Residue swaps in a nanobody against an Asp23/Gls24 family protein

The target is an Asp23/Gls24 family envelope stress response protein from an Actinomycetes bacterium.

Target sequence: MSLVIANDRGSVTFAGDVLDAIAVRSAESVAGVKVRRRRSVDLADSRAKLSLEVARGDASLAEVGARVQLAVEDAFVAHLSRDVTVDIAIEELR

Starting nanobody, numbered sequentially along the chain: EVQLVESGGGVVQPGGSLRLSCVASRIDFSKRLMAWYRQTPGNQRDWLATINPSSRAYYADSVKGRFTVSRDNAKNTVYLQMNSLRPEDTALYYCRDSDGGYWGQGTLVTVSS

Every structure and every binding effect described here is computed, not measured, and may turn out to be mistaken.

1. Candidate 1 makes two swaps in the starting design, A35S in CDR1 and N52I in CDR2. It is a much poorer predicted binder, so the starting design stays the running best. In that design, A35 only grazes the target's E63, while N52 hydrogen-bonds to the target's D74 and rests against its L70. With both swaps, the model finds no dependable placement. Isoleucine cannot hydrogen-bond through its side chain, so losing the link to D74 probably hurts, though A35S may contribute too.

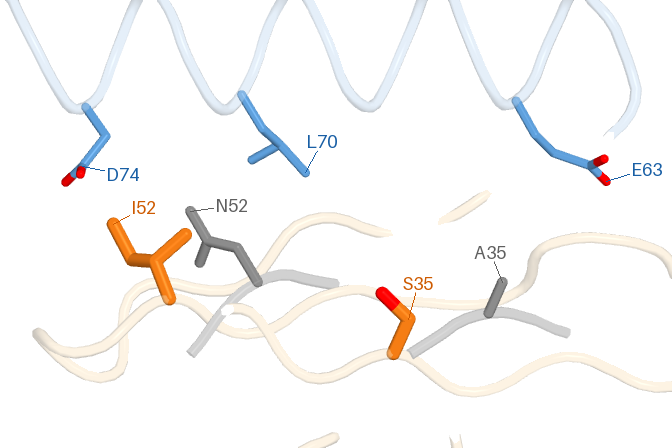
Candidate 1, A35S + N52I, near the target's E63, L70 and D74; old side chains are gray, new ones orange and target residues blue. Throughout, dashed lines are the polar contacts of just the one model drawn; some don't hold up in repeat predictions, and the text doesn't count them.

2. Candidate 2 pairs N52S with Y58L, both in CDR2 of the starting design. It comes out about level as a predicted binder and is not carried forward. S52 keeps both of N52's contacts, the hydrogen bond to the target's D74 and the touch on L70. Y58 lies over the target's A66, Q69, L70 and E73 and hydrogen-bonds to E73; L58 still covers the first three but loses E73. New contacts from the binder's L33 and T50 to L70, and from A35 to E63, may offset that loss.

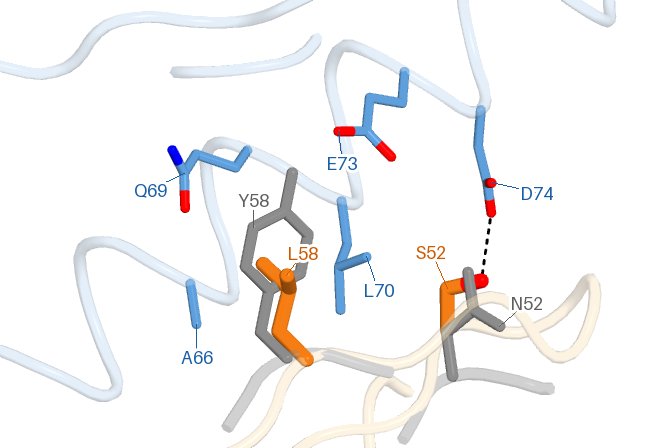
Candidate 2, N52S + Y58L, with the target's A66, Q69, L70, E73 and D74.

3. Candidate 3 carries Y58N in CDR2 and R96N in CDR3. This pair is expected to reduce affinity severely, and the running best is still the starting design. There, Y58 covers A66, Q69, L70 and E73 of the target, and R96 forms salt bridges with the target's D58 and E63. The new complex cannot be modelled with any confidence. Asparagine is neutral, so R96N gives up the charge that pairs with two acids, a likely cost; how much Y58N adds is unknown.

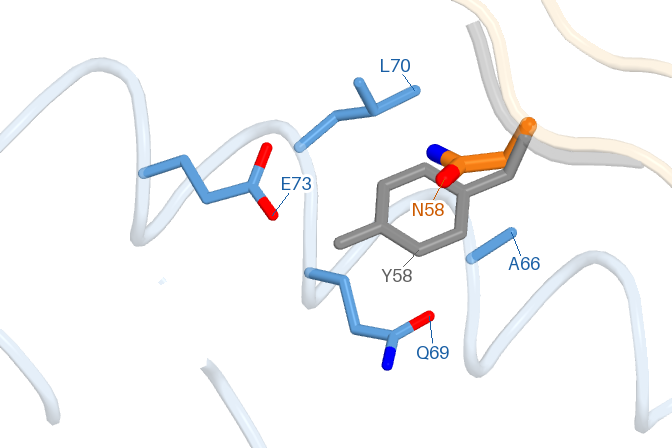
Y58N from candidate 3, laid onto the earlier design's pose, with the target's A66, Q69, L70 and E73.

4. Candidate 4 makes the single swap Y58L in CDR2 of the starting design. It is a poorer predicted binder, and the running best does not change. L58 still lies against the target's A66, Q69 and L70, but the contact and hydrogen bond that Y58 makes with E73 are gone. The binder's N52 also loses its touch on L70. Leucine has no hydroxyl, which probably explains the lost hydrogen bond. Candidate 2 has the same swap plus N52S and holds level, which hints that serine at 52 helps.

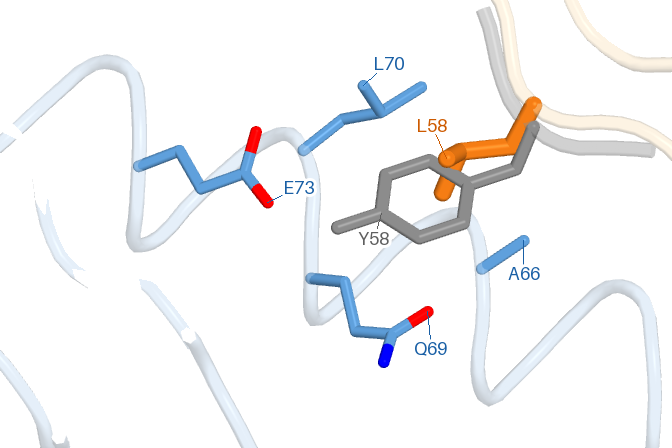
Candidate 4, Y58L, beside the target's A66, Q69, L70 and E73.

5. Candidate 5 tries L33F in CDR1 of the starting design. The swap is expected to reduce affinity, so the starting design remains the running best. L33 touches only the target's R67, whereas F33 reaches R67, L70 and A71. More contact and a poorer prediction do not fit together easily, and nothing in the modelled contacts accounts for the result. It is a useful warning that counting neighbors is not the same as predicting affinity.

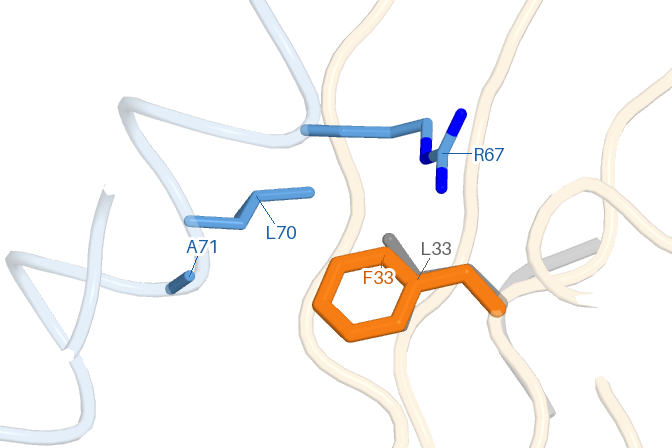
Candidate 5, L33F, with the target's R67, L70 and A71.

6. Candidate 6 places valine at the CDR2 position, Y58V, in the starting design. The predicted binding is essentially unchanged, and the swap is not kept. V58 touches only the target's A66 and L70, so Y58's contacts with Q69 and E73 disappear, along with the hydrogen bond to E73. N52 of the binder also lets go of L70. The contacts suggest a loss that the prediction does not show. Perhaps a greasy side chain is simply at ease beside A66 and L70, though that leaves open why leucine alone does worse.

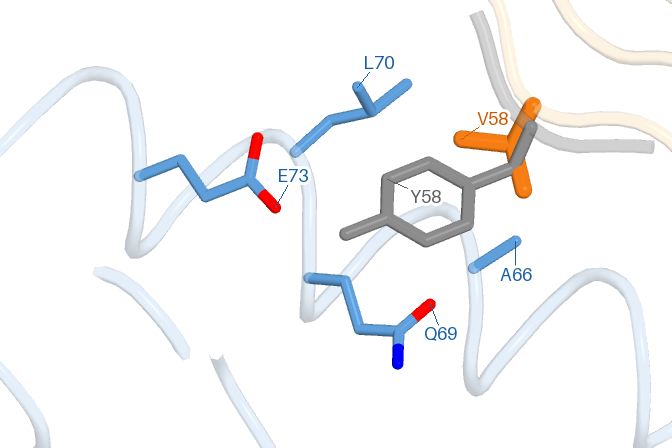
Candidate 6, Y58V, with the target's A66, Q69, L70 and E73.

7. Candidate 7 applies L33I in CDR1 of the starting design. It is a poorer predicted binder, and the running best stands. L33 lies against the target's R67; I33 makes only a faint contact there. The binder's R96 also moves out of its close approach to R67, which should ease a clash of like charges, yet the prediction still falls. Leucine and isoleucine are equally large and equally greasy, so the difference probably lies in shape and fit.

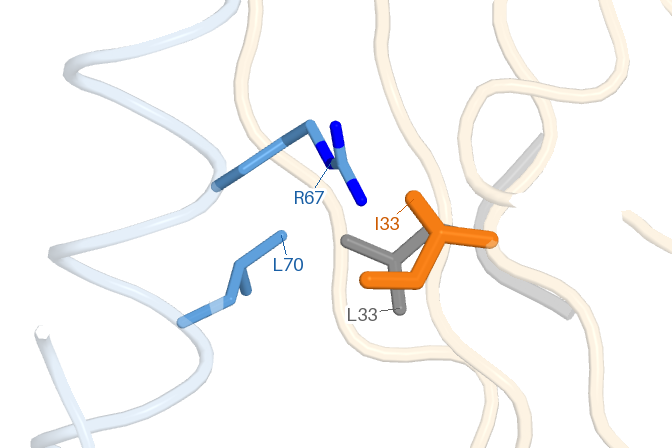
Candidate 7, L33I, with the target's R67 and L70.

8. Candidate 8 changes one CDR2 residue of the starting design, N52E. It is a much poorer predicted binder and is set aside. N52 hydrogen-bonds to the target's D74 and touches L70, but with glutamate the model settles on no trustworthy arrangement. The likely reason is charge: E52 would bring a negative side chain toward D74, which is itself negative, where neutral asparagine can share a hydrogen bond.

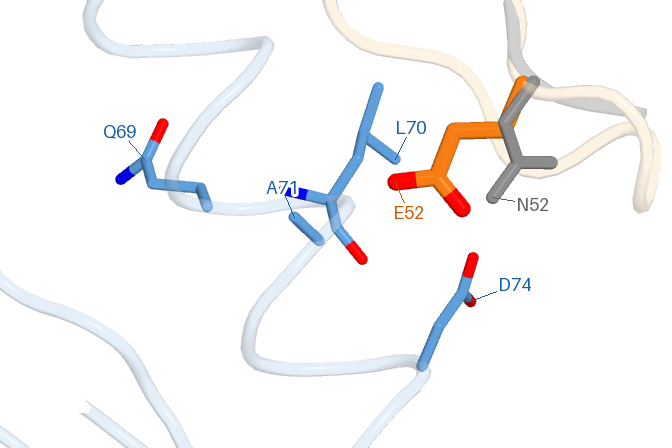
Candidate 8, N52E, laid onto the earlier design's pose, with the target's Q69, L70, A71 and D74.

9. Candidate 9 tests R56H in CDR2 of the starting design. The swap is expected to reduce affinity sharply, leaving the running best as it was. R56 lies along the target's E73 and forms a salt bridge with it. Once histidine replaces it, no contact can be read reliably from the model. Histidine is mostly uncharged at neutral pH, so it is probably a weak substitute for arginine opposite an acid.

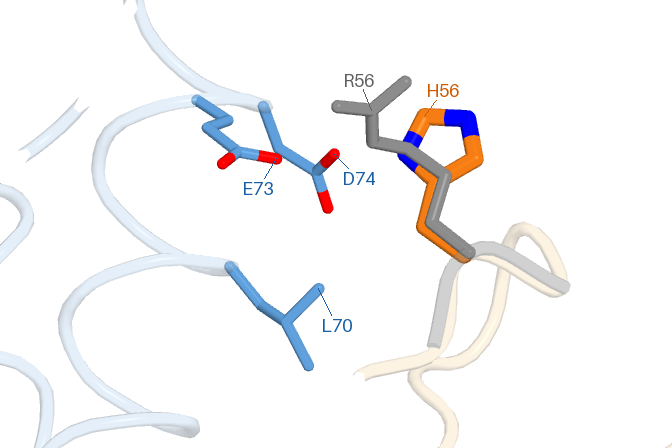
Candidate 9, R56H, with the target's L70, E73 and D74.

10. Candidate 10 joins L33Y in CDR1 to N52R in CDR2, again in the starting design. Together they give a much poorer predicted binder, and neither swap is kept. Before the change, L33 touches the target's R67, and N52 hydrogen-bonds to D74 and touches L70; afterward the modelled position is too uncertain to interpret. Arginine's positive charge might seem welcome near D74, so charge alone does not explain the drop. Its greater size may be the problem, but L33Y could be equally responsible.

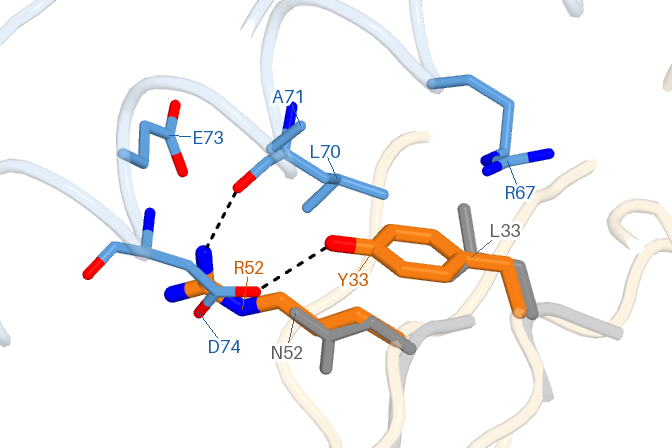
Candidate 10, L33Y + N52R, with the target's R67, L70, A71, E73 and D74.

11. Candidate 11 combines Y58H in CDR2 with S98E in CDR3. The pair is expected to reduce affinity greatly, and the starting design is still the running best. Its S98 hydrogen-bonds to the target's E63, touches R67 and makes a backbone hydrogen bond to R67, while Y58 covers A66, Q69, L70 and E73. None of this can be traced with confidence in the new model. S98E would set an acid near E63, and that repulsion is a plausible cost, but Y58H is not ruled out.

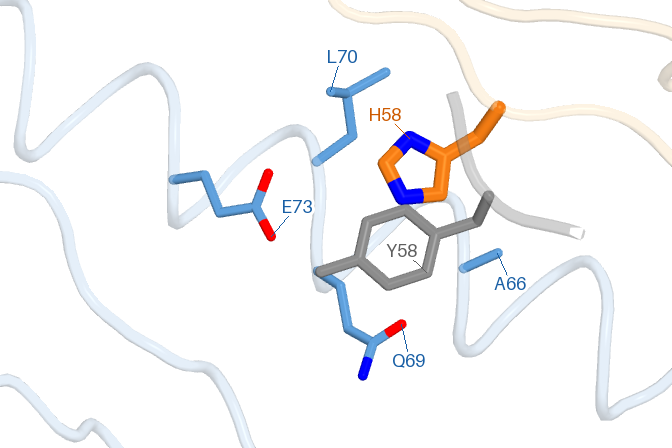
Y58H from candidate 11, with the target's A66, Q69, L70 and E73.

12. Candidate 12 brings L33E in CDR1 together with S98W in CDR3. It is a much poorer predicted binder, so the running best is unchanged. In the starting design both positions meet the target's R67, and S98 also hydrogen-bonds to E63. The model offers no firm placement for the new pair. Tryptophan is far larger than serine and may not fit in the same space, though the two swaps cannot be told apart here.

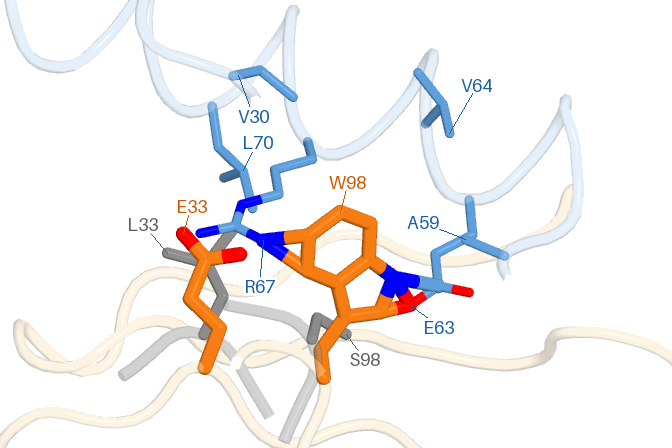
Candidate 12, L33E + S98W, with the target's V30, A59, E63, V64, R67 and L70.

13. Candidate 13 has R56L in CDR2 and S98F in CDR3. A large loss of affinity is expected, and the starting design keeps its place. It relies on R56 for a salt bridge with the target's E73 and on S98 for contacts with E63 and R67. With both residues replaced, the docked arrangement is no longer dependable. Leucine carries no charge to answer E73, which agrees with the result for R56H, but S98F may share the blame.

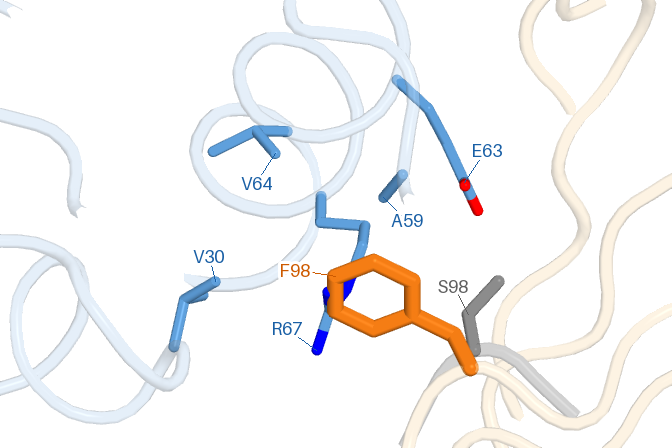
S98F from candidate 13, laid onto the earlier design's pose, with the target's V30, A59, E63, V64 and R67.

14. Candidate 14 puts L33F in CDR1 and Y58L in CDR2 of the starting design. It is a better predicted binder and becomes the running best. F33 touches the target's R67 and L70, and L58 keeps A66, Q69 and L70 while giving up E73. The binder's A35 now meets E63 and T50 meets L70, though T50 loses its hydrogen bond to E63 and N52 its touch on L70. Each swap alone is predicted to be poorer, so the gain belongs to the pair. A shared greasy patch around L70 may be the reason, but the contacts do not prove it.

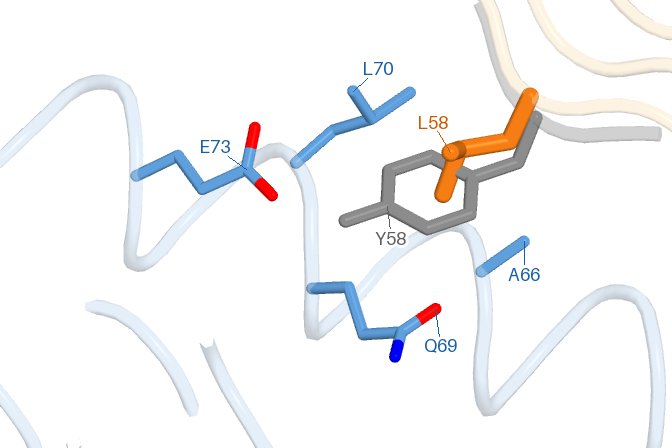
Y58L from candidate 14, with the target's A66, Q69, L70 and E73.

15. Candidate 15 adds R96H in CDR3 to the new running best, which already holds F33 and L58. It is a poorer predicted binder and is not carried forward. R96 forms salt bridges with the target's D58 and E63 and rests against A59; H96 keeps only A59. Elsewhere the binder's S54 gains a hydrogen bond to D74, N52 touches L70 and S98 touches R67, while T50 leaves L70. Those gains apparently do not repay the lost charge pairing, since histidine is mostly neutral.

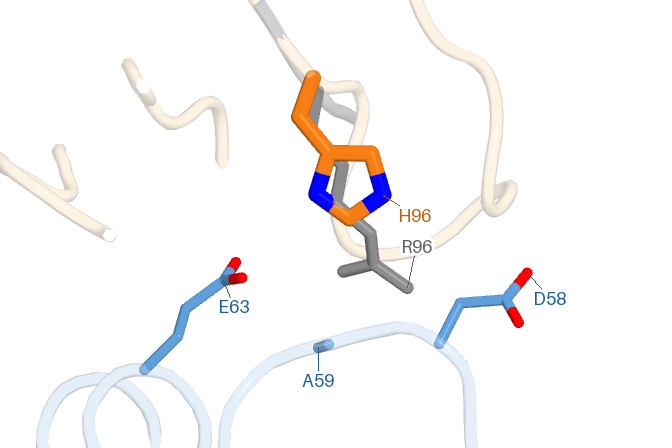
Candidate 15, R96H, with the target's D58, A59 and E63.

16. Candidate 16 introduces R56L in CDR2 and S98D in CDR3 to the running best. It is expected to bind far less well, and the running best holds. There, R56 forms a salt bridge with the target's E73 and S98 hydrogen-bonds to E63. No reliable contacts survive in the new model. Losing the positive charge opposite E73 is a likely cost, but S98D also brings an acid near E63, and the pair does not separate the two effects.

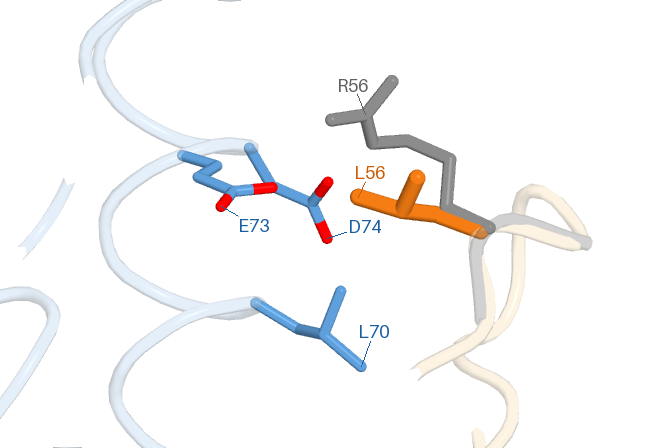
R56L from candidate 16, laid onto the earlier design's pose, with the target's L70, E73 and D74.

17. Candidate 17 takes the running best and makes A35D in CDR1 with S98L in CDR3. It is a much poorer predicted binder, and both swaps are dropped. A35 lies against the target's E63, and S98 hydrogen-bonds to the same residue. The changed complex has no placement worth trusting. Aspartate near E63 would set two negative charges against each other, a probable penalty, while S98L removes a hydroxyl and could matter just as much.

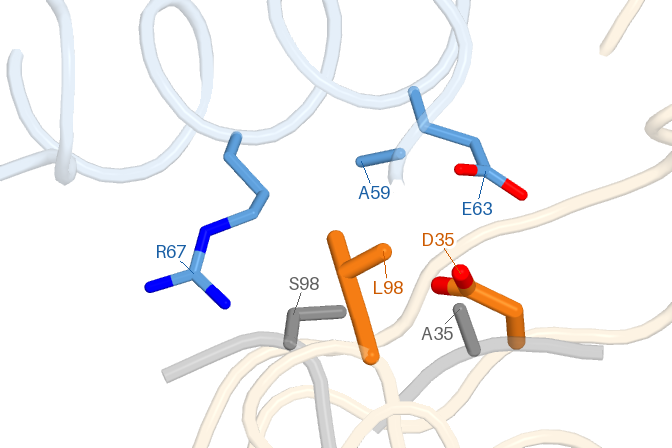
Candidate 17, A35D + S98L, with the target's A59, E63 and R67.

18. Candidate 18 makes N52Y, a single CDR2 swap in the running best. It is expected to reduce affinity strongly, so N52 stays. That asparagine hydrogen-bonds to the target's D74, and with tyrosine the model no longer gives a clear pose. Tyrosine can hydrogen-bond too, so polarity alone is a poor explanation; its much larger side chain probably does not suit the space.

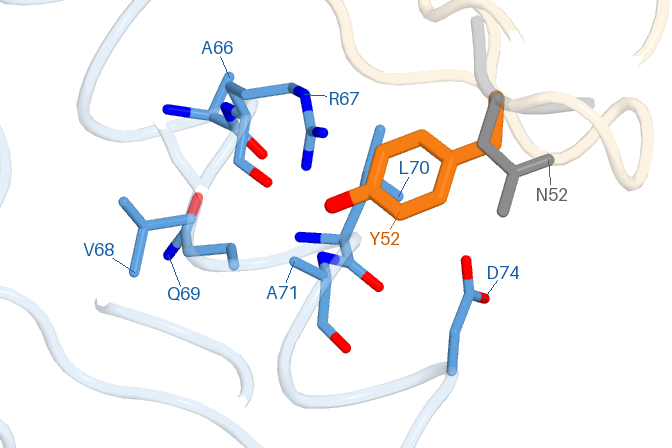
Candidate 18, N52Y, laid onto the earlier design's pose, with the target's A66, R67, V68, Q69, L70, A71 and D74.

19. Candidate 19 makes N52S, also in CDR2 of the running best. It is a better predicted binder and becomes the running best. S52 keeps the hydrogen bond to the target's D74. Around it, the binder's S54 gains a hydrogen bond to D74, R56 adds a salt bridge with D83 to the one with E73, and F33 reaches A71. Serine is smaller than asparagine and still polar, which may let its neighbors settle closer to the target.

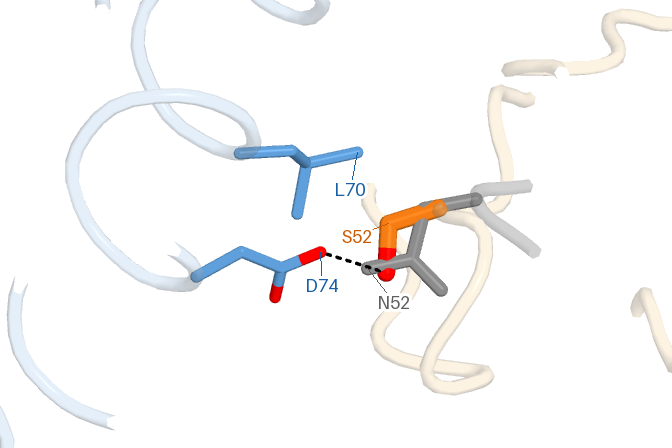
Candidate 19, N52S, with the target's L70 and D74.

The overall best is therefore candidate 19, which differs from the start by L33F + N52S + Y58L. It is a much better predicted binder than the starting design, with moderate confidence in its modelled interface.

Final nanobody sequence: EVQLVESGGGVVQPGGSLRLSCVASRIDFSKRFMAWYRQTPGNQRDWLATISPSSRALYADSVKGRFTVSRDNAKNTVYLQMNSLRPEDTALYYCRDSDGGYWGQGTLVTVSS

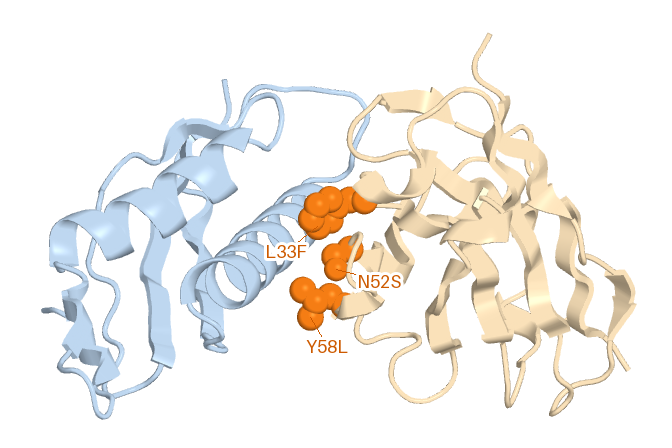
The whole final complex, target pale blue and binder pale orange, with the side chains that differ from the start, L33F, N52S and Y58L, as orange spheres.

What does this target want from a binder? The predictions favor a greasy center ringed by matched charges. At the center, binder residues F33 and L58 lie over the target's L70 and its neighbors. They are best treated as a pair, because either swap alone in the starting design is predicted to be poorer. Around them, position 52 favors a small, polar side chain facing D74: serine does well, while glutamate and tyrosine each fail on their own, and isoleucine and arginine fail in company with other swaps.

Two arginines appear to matter for their charge. R56 faces the target's E73 and D83, and R96 faces D58 and E63; every neutral or mostly neutral replacement tried at either position is predicted to be poorer, though some came with a second swap. In CDR3, S98 is best left as a small serine near E63. All five replacements there, whether acidic or bulky and greasy, go with large predicted losses, but each came with another swap, so the lesson is tentative. The same caution applies to keeping A35 small and uncharged.

Y37, W47, T50, S54, D99 and W103 also contact the target in the final model. None of them was varied, so their importance is assumed rather than tested. In short, the predictions favor keeping positive charge opposite the target's acids, keeping acids away from E63 and D74, and avoiding bulk at positions 52 and 98.